Interviewer: How can a nanobody grip a surface that mixes exposed backbone, aromatic rings and charges of both signs? That is the problem posed by this restriction endonuclease fold toxin 5 domain-containing protein from Morganellaceae.

The target sequence is: MDTNFDGWKPAQCLFLEAKAKYDQFFKDGEPNDFYKNIKLKGKRSGYDSMINQARRQNLVCETLDNIPKSHWHFLEPISYEYFLTAFSMFPNITVFNTKL

The starting nanobody is: QVQLVESGGGLVQAGGSLRLSCAASGSIPSDAVGGWYRQAPGKERELVAAITDGGDTYYADSVKGRFTISRDNAKNTVYLQMNSLKPEDTAVYYCNFWYEERIGGIDAIINYWGKGTPVTVSS

Here is the predicted structure of the unmutated complex.
């Protein structure tokens, strides 16, 4: 598993994301209809943009043999708990609840 | 510093109409989302309507078909036309602009809130 380097941990952080004040987009622990469905800047909803950002970062890590990782820090607890679960399909993403 | 000034609230009989206005007195990003929230006594603040810079709108189910949000981007002003008002629409109405900004590597939602304008709908 770790045969590449004696005494080394192979984890590297390629992406560091911090997300502040996102709990306002949740109702009863779920994305509200606005965040999930209303397109911003004529493109994606805020929710779809968040998922797409994670998906793209995970894909970059996959093309680099899953060695680099992406660390996501949500500053508020509701968005943290939601995206911890929602990003579980992205093996190169780790989600943290980081308080200021 | 940005200040939001609401106007147009007041006392109205059920079935009547009011038009709320909210003007920003400062620099707000052109892609900011405008919105109206309301808070009735003893209740949590709730999102009533929102409008994007491109004109896409959202309405809470309780106001669909009765309320219309609009904006004038040149004036940084958002409007809420409230028709067929009901006593349960009684609340303080707050305007809001928000946008996402990347500050020192942090994606943060920046909110500007108005001071609120009271609306009372009598039966």
């Amino acid at each position: 598993m770790d045969t590449n380097f004696d005494g080394w941990k192979p984890a590297q952080c390629l992406f560091l994301e911090a997300k502040a004040k996102y709990d306002q987009f949740f109702k009863d622990g779920e994305p509200n209809d606005f965040y999930k469905n209303i397109k911003l800047k004529g493109k994606r909803s805020g929710y779809d943009s968040m998922i797409n950002q994670a998906r793209r970062q995970n894909l970059v890590c996959e093309t680099l043999d899953n060695i680099p990782k992406s660390h996501w820090h949500f500053l508020e607890p509701i968005s943290y708990e939601y995206f911890l679960t929602a990003f579980s399909m992205f093996p190169n993403i780790t989600v943290f609840n980081t308080k200021l | 510093q940005v200040q939001l000034v609401e106007s147009g609230g007041g006392l109205v009989q059920a079935g009547g109409s009011l038009r709320l206005s909210c003007a920003a007195s400062g620099s707000i990003p052109s892609d900011a989302v405008g919105g109206w929230y309301r808070q009735a006594p003893g209740k949590e603040r709730e999102l009533v309507a929102a409008i994007t810079d491109g004109g896409d709108t959202y309405y809470a189910d309780s106001v669909k078909g009765r309320f219309t949000i609009s904006r004038d981007n040149a004036k940084n002003t958002v409007y809420l036309q409230m028709n067929s008002l009901k006593p349960e629409d009684t609340a303080v109405y707050y305007c809001n602009f928000w946008y996402e900004e990347r500050i020192g590597g942090i994606d943060a939602i920046i909110n500007y809130w108005g001071k609120g304008t009271p609306v009372t709908v009598s039966s």

Designer: The structures and binding effects are all computational predictions, with no experimental measurements behind them. Numbering runs sequentially along each chain and follows no antibody scheme. Each design is compared with the working design, the best so far.

Interviewer: How would binding shift if the binder took on p.Ile109Pro?

Designer: It is predicted to weaken. Ile109, in CDR3, makes a backbone hydrogen bond with target Ala20 and rests against Lys21, Tyr22, Gln24 and Phe25. Proline has no backbone NH to donate, which may matter, but the mutant yields no reliable binding pose to inspect.

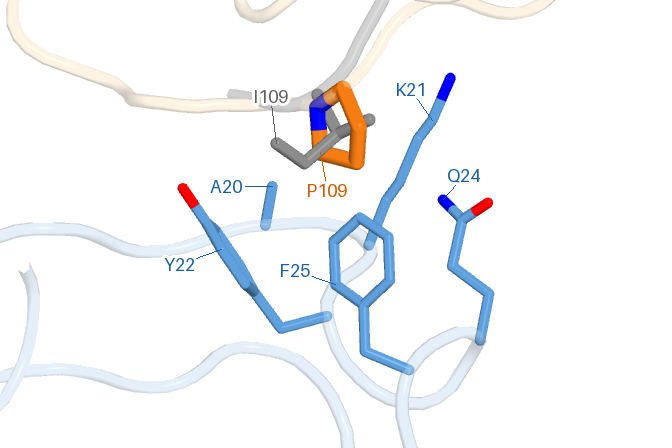
The p.Ile109Pro mutation near target Ala20, Tyr22 and Phe25, with the old side chain gray, the new one orange and target residues blue. The close-ups each come from a single predicted structure, whose polar contacts are dashed; the discussion ignores those that don't recur across predictions.

Interviewer: Should p.Asp31Val, in CDR1, be considered a gain-of-binding variant?

Designer: No, it is predicted to be about neutral. Valine gives up the salt bridge to target Lys41 but still touches that lysine, so the charge pair seems dispensable. Asp31 stays.

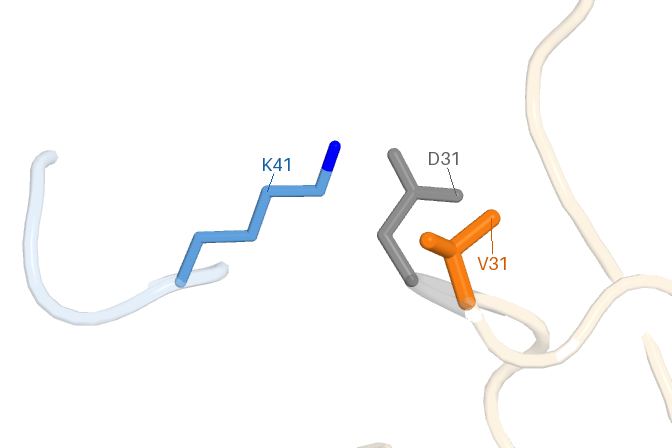
The p.Asp31Val mutation beside target Lys41.

Interviewer: Does p.Ile109Asp tend to improve or spoil binding?

Designer: It spoils predicted binding badly, leaving no trustworthy pose. Pressing a carboxylate against the target's Tyr22 and Phe25 rings would probably cost it water without supplying isoleucine's nonpolar contact.

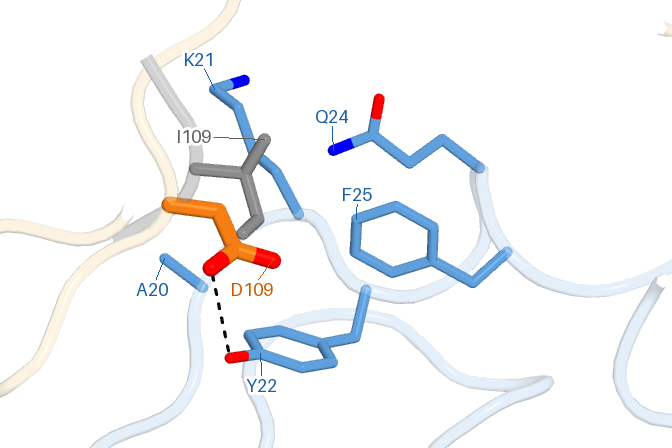
The p.Ile109Asp mutation near target Tyr22 and Phe25.

Interviewer: How would binding respond to p.Ala108Ile, next door in CDR3?

Designer: It is expected to strengthen. Alanine only grazes target Ala20, while isoleucine lies against both Ala20 and Lys21. The larger, branched side chain plausibly buries more surface and favors an extended backbone. This becomes the working design.

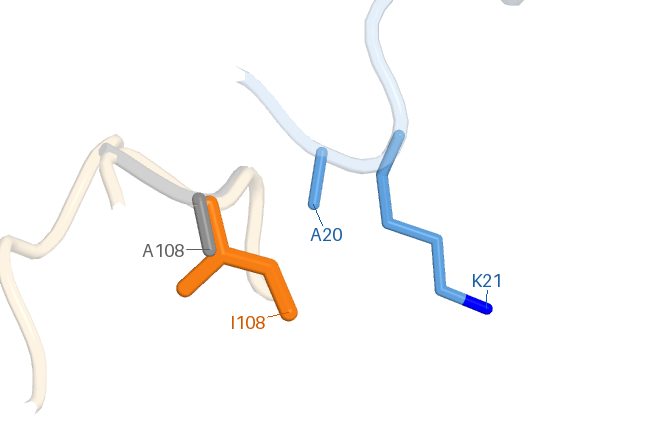
The p.Ala108Ile mutation beside target Ala20 and Lys21.

Interviewer: Is p.Val33Phe a gain-of-binding variant?

Designer: No, the predicted loss is large. Val33, in CDR1, sits against target Phe34, and with phenylalanine there the complex cannot be placed with confidence. I infer that the space is too tight for a second ring.

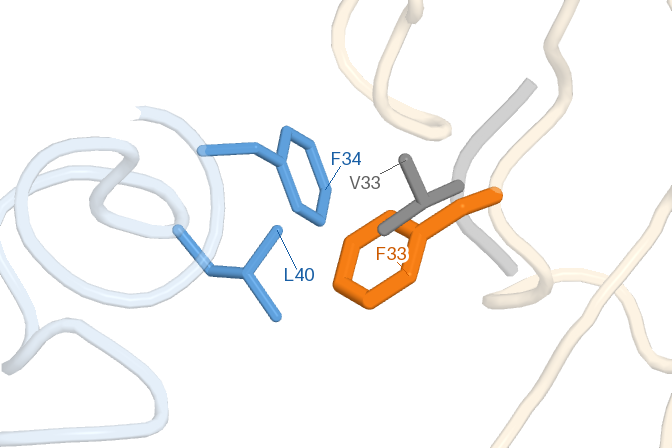
The p.Val33Phe mutation near target Phe34 and Leu40.

Interviewer: Does p.Tyr58Gly, in CDR2, help or harm binding?

Designer: It seems to do neither in the predictions. Tyrosine covers target Asp33, Phe34 and Ile38, whereas glycine just brushes the latter two. The ring apparently contributes little on balance here, though Tyr58 is retained.

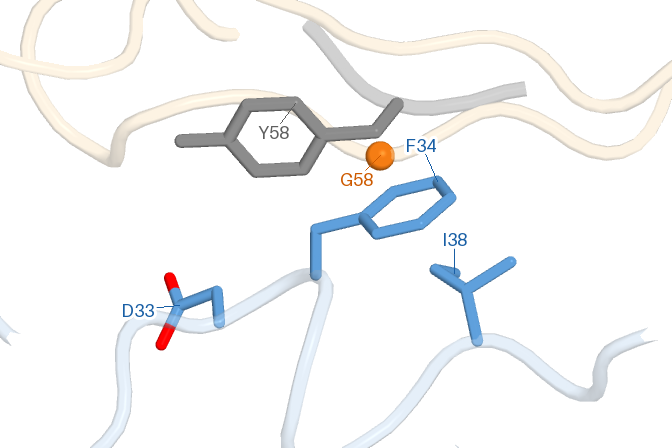
The p.Tyr58Gly mutation near target Asp33, Phe34 and Ile38.

Interviewer: How would binding shift with p.Tyr58Arg?

Designer: The computed binding hardly moves. Arginine forms a salt bridge with target Asp33 and contacts Asn37 and Ile38, but leaves Phe34. Binder Leu47 picks up Phe34, while Thr52 moves from it to Ile38. These exchanges may cancel, and the working design stands.

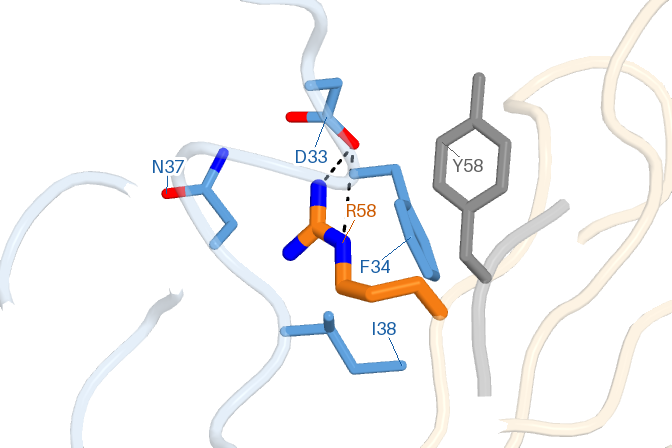
The p.Tyr58Arg mutation near target Asp33, Asn37 and Ile38.

Interviewer: Should p.Asp107Trp count as a gain of binding?

Designer: No, it is predicted to lose binding. Asp107, in CDR3, makes backbone hydrogen bonds with target Ala18 and Ala20 and a salt bridge with Lys19, despite the like-charged Glu17 nearby. Tryptophan keeps the backbone bonds and touches Lys19 but cannot pair with its charge. Binder Arg102 also loses its bridge to Glu17, although Leu47 gains contact with Phe34.

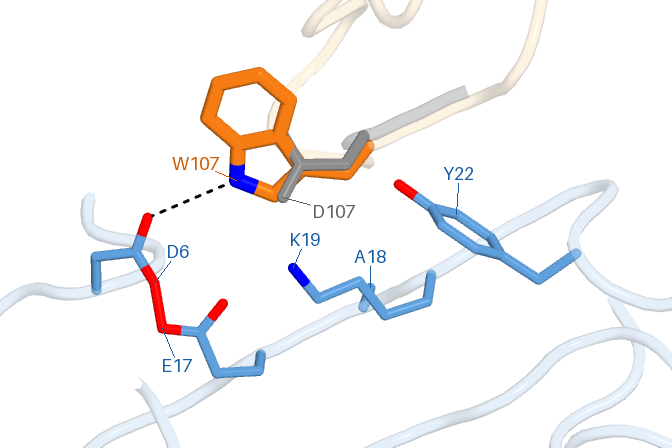
The p.Asp107Trp mutation near target Glu17, Ala18 and Lys19.

Interviewer: Does p.Thr52Tyr tend to improve or spoil binding?

Designer: It spoils it severely in the model, and no dependable pose emerges. Thr52, in CDR2, touches target Phe34. As at binder position 33, a bulky ring probably crowds a spot that suits a small residue.

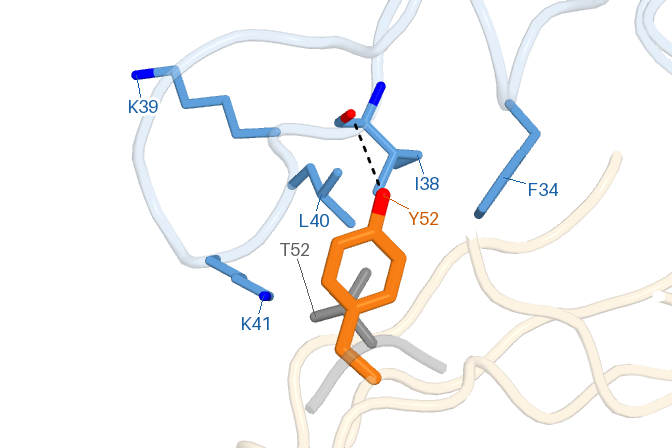
The p.Thr52Tyr mutation near target Phe34, Ile38 and Leu40.

Interviewer: What would p.Asp107Val do to binding?

Designer: It is predicted to weaken it. The backbone bonds survive, but both the salt bridge and the packing with target Lys19 disappear. Escaping the repulsion from Glu17 apparently does not compensate.

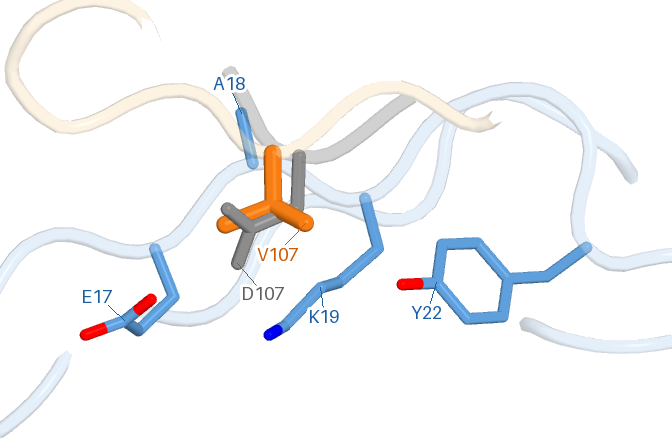
The p.Asp107Val mutation near target Glu17, Ala18 and Lys19.

Interviewer: With Ile108 in place, is p.Ile109Pro a gain-of-binding variant?

Designer: Yes, it gains predicted binding and becomes the working design. Proline forfeits the backbone bond to target Ala20 but keeps the contacts with Lys21, Tyr22, Gln24 and Phe25. Elsewhere, binder Glu44 pairs with Lys27 and Leu47 reaches Asp33 and Phe34, while Ala50, Thr52 and Tyr58 leave Phe34. Only Ile108 distinguishes this from the earlier proline design, so perhaps its packing holds the loop in a shape that proline can stiffen.

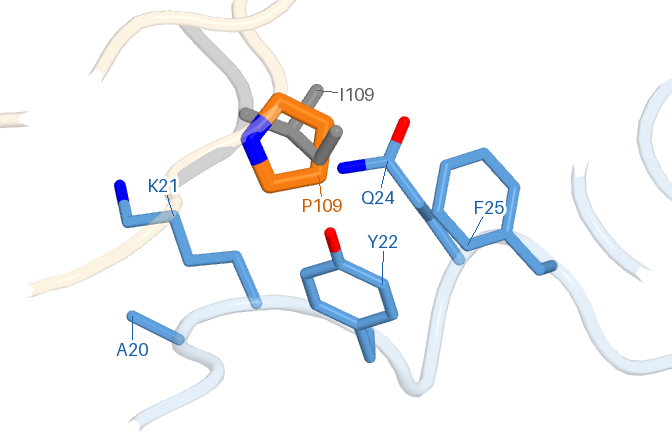
The p.Ile109Pro mutation near target Lys21, Tyr22, Gln24 and Phe25.

Interviewer: Does p.Tyr58Asp improve or spoil binding?

Designer: It spoils predicted binding greatly, with no credible pose. Tyr58 now rests on target Asn37 and Ile38. Since glycine was tolerated, albeit in an earlier design, I suspect the negative charge near target Asp33 more than the missing ring.

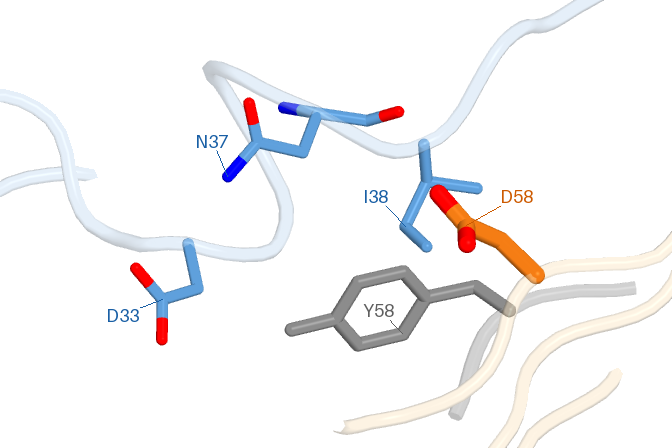
The p.Tyr58Asp mutation near target Asp33, Asn37 and Ile38.

Interviewer: How would binding shift if the binder took on p.Tyr58Trp?

Designer: It is expected to strengthen, making this the working design. Tryptophan keeps target Asn37 and Ile38 and extends to Asp33. Its broader ring may cover this helical surface better, enough to outweigh losing the salt bridges from binder Glu44 to Lys27 and binder Asp56 to Lys43, along with Leu47's contact with Asp33.

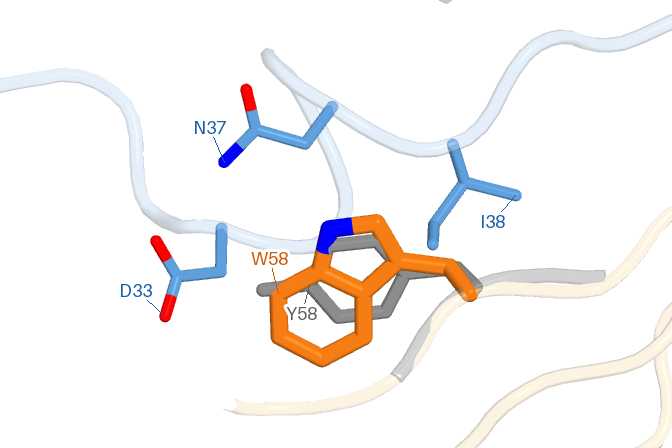
The p.Tyr58Trp mutation near target Asp33, Asn37 and Ile38.

Interviewer: Should p.Asp107Ile be considered a gain-of-binding variant?

Designer: No, predicted binding falls sharply. Isoleucine preserves the backbone bonds and touches target Lys19 and Tyr22, yet nonpolar contact seems a poor substitute for the salt bridge.

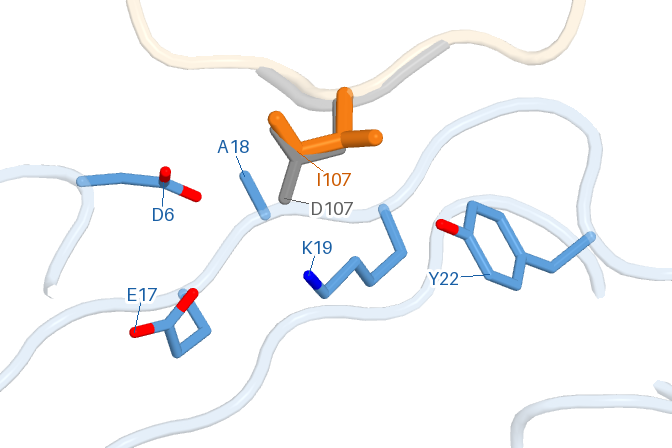
The p.Asp107Ile mutation near target Lys19 and Tyr22.

Interviewer: Does p.Pro109Thr tend to help or harm?

Designer: It does great harm to modelled binding, and the pose becomes uncertain. Threonine restores a backbone NH but removes proline's rigidity and brings a hydroxyl toward target Tyr22 and Phe25. Together with the aspartate result, that suggests this spot disfavors polar side chains.

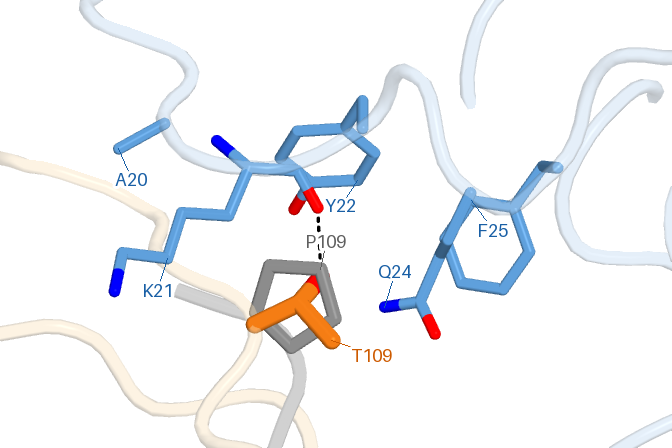
The p.Pro109Thr mutation near target Tyr22, Gln24 and Phe25.

Interviewer: How would binding change with p.Asp107Leu?

Designer: It is predicted to weaken greatly. Leucine retains the backbone bonds and contact with target Lys19, and binder Ile106 gains contact with Leu100. Still, every replacement tried here loses the Lys19 salt bridge and fares worse, which points to the charge.

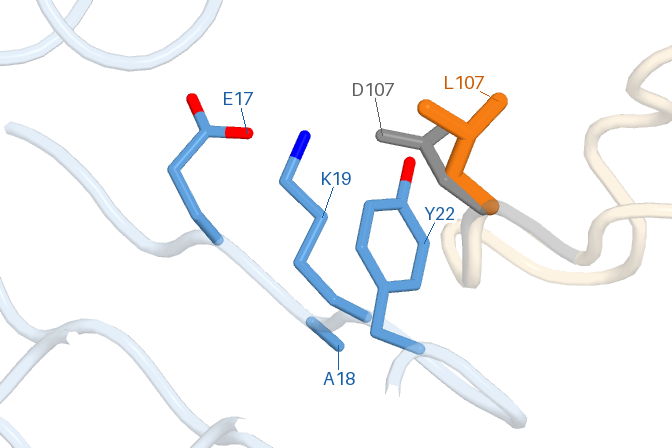
The p.Asp107Leu mutation near target Glu17, Ala18 and Lys19.

Interviewer: Is p.Pro29Ser, in CDR1, a gain-of-binding variant?

Designer: No, it shows a large predicted loss. Neither residue touches the target consistently, so contacts do not explain this. Proline may help set the loop's shape.

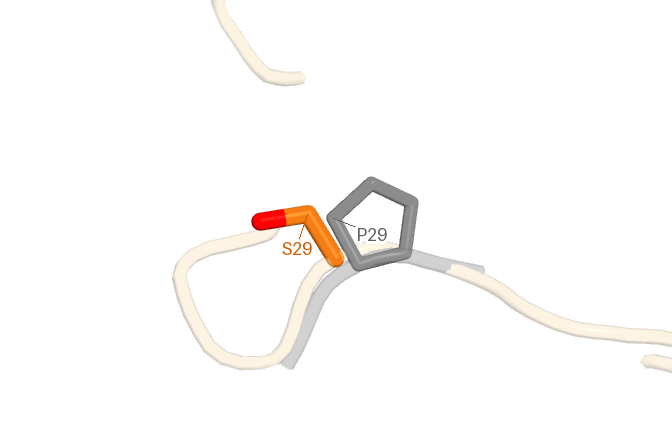
The p.Pro29Ser mutation, with no target residue close enough to be drawn.

Interviewer: Does p.Gly105Leu tend to improve or spoil binding?

Designer: It tends to spoil it in the predictions. Gly105, in CDR3, skims target Ala18. Leucine adds only a glancing contact with Leu16, while binder Ile106 gains Leu100. These contacts do not account for the loss, but the loop may need glycine's backbone freedom.

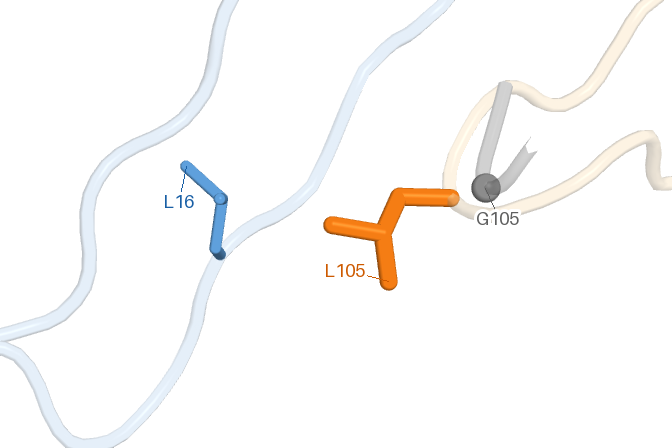
The p.Gly105Leu mutation near target Leu16.

Interviewer: Which design comes out best overall?

Designer: The one carrying p.Tyr58Trp/p.Ala108Ile/p.Ile109Pro. It is predicted to bind far better than the starting nanobody, with a confidently modelled interface.

Its sequence is: QVQLVESGGGLVQAGGSLRLSCAASGSIPSDAVGGWYRQAPGKERELVAAITDGGDTWYADSVKGRFTISRDNAKNTVYLQMNSLKPEDTAVYYCNFWYEERIGGIDIPINYWGKGTPVTVSS

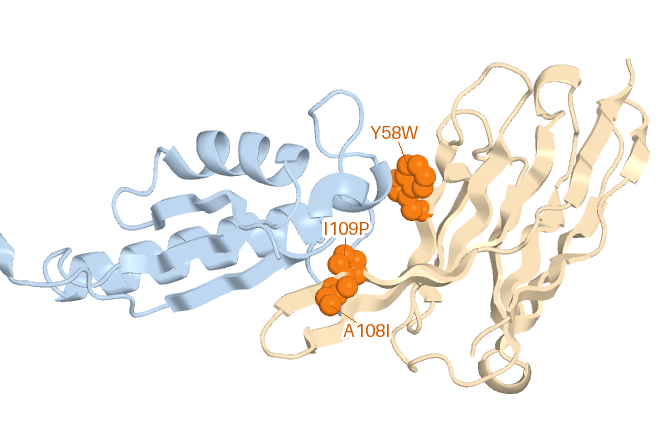
The final complex, with the target pale blue, the binder pale orange and the side chains that differ from the start as orange spheres.

Interviewer: So what does this target want from a binder?

Designer: The predictions favor a CDR3 that pairs its backbone with target Ala18 and Ala20, with aspartate at binder position 107 to meet Lys19. They favor isoleucine at 108 and a nonpolar residue at 109 against target Tyr22 and Phe25, with proline preferred only once Ile108 is present. Binder Trp98, Glu100 and Asn111 add hydrogen bonds to target Tyr22 or Gln24, though their importance is untested.

Around target Phe34 and Ile38, the modelled interface uses binder Val33, Leu47, Ala50 and Trp98, and a broad tryptophan ring is favored at 58. The predictions argue against bulky rings at binder positions 33 and 52, negative charge at 58, hydrophobic replacements at 107 and polar residues at 109. They also favor keeping binder Pro29 and Gly105, even though these make little or no contact with the target.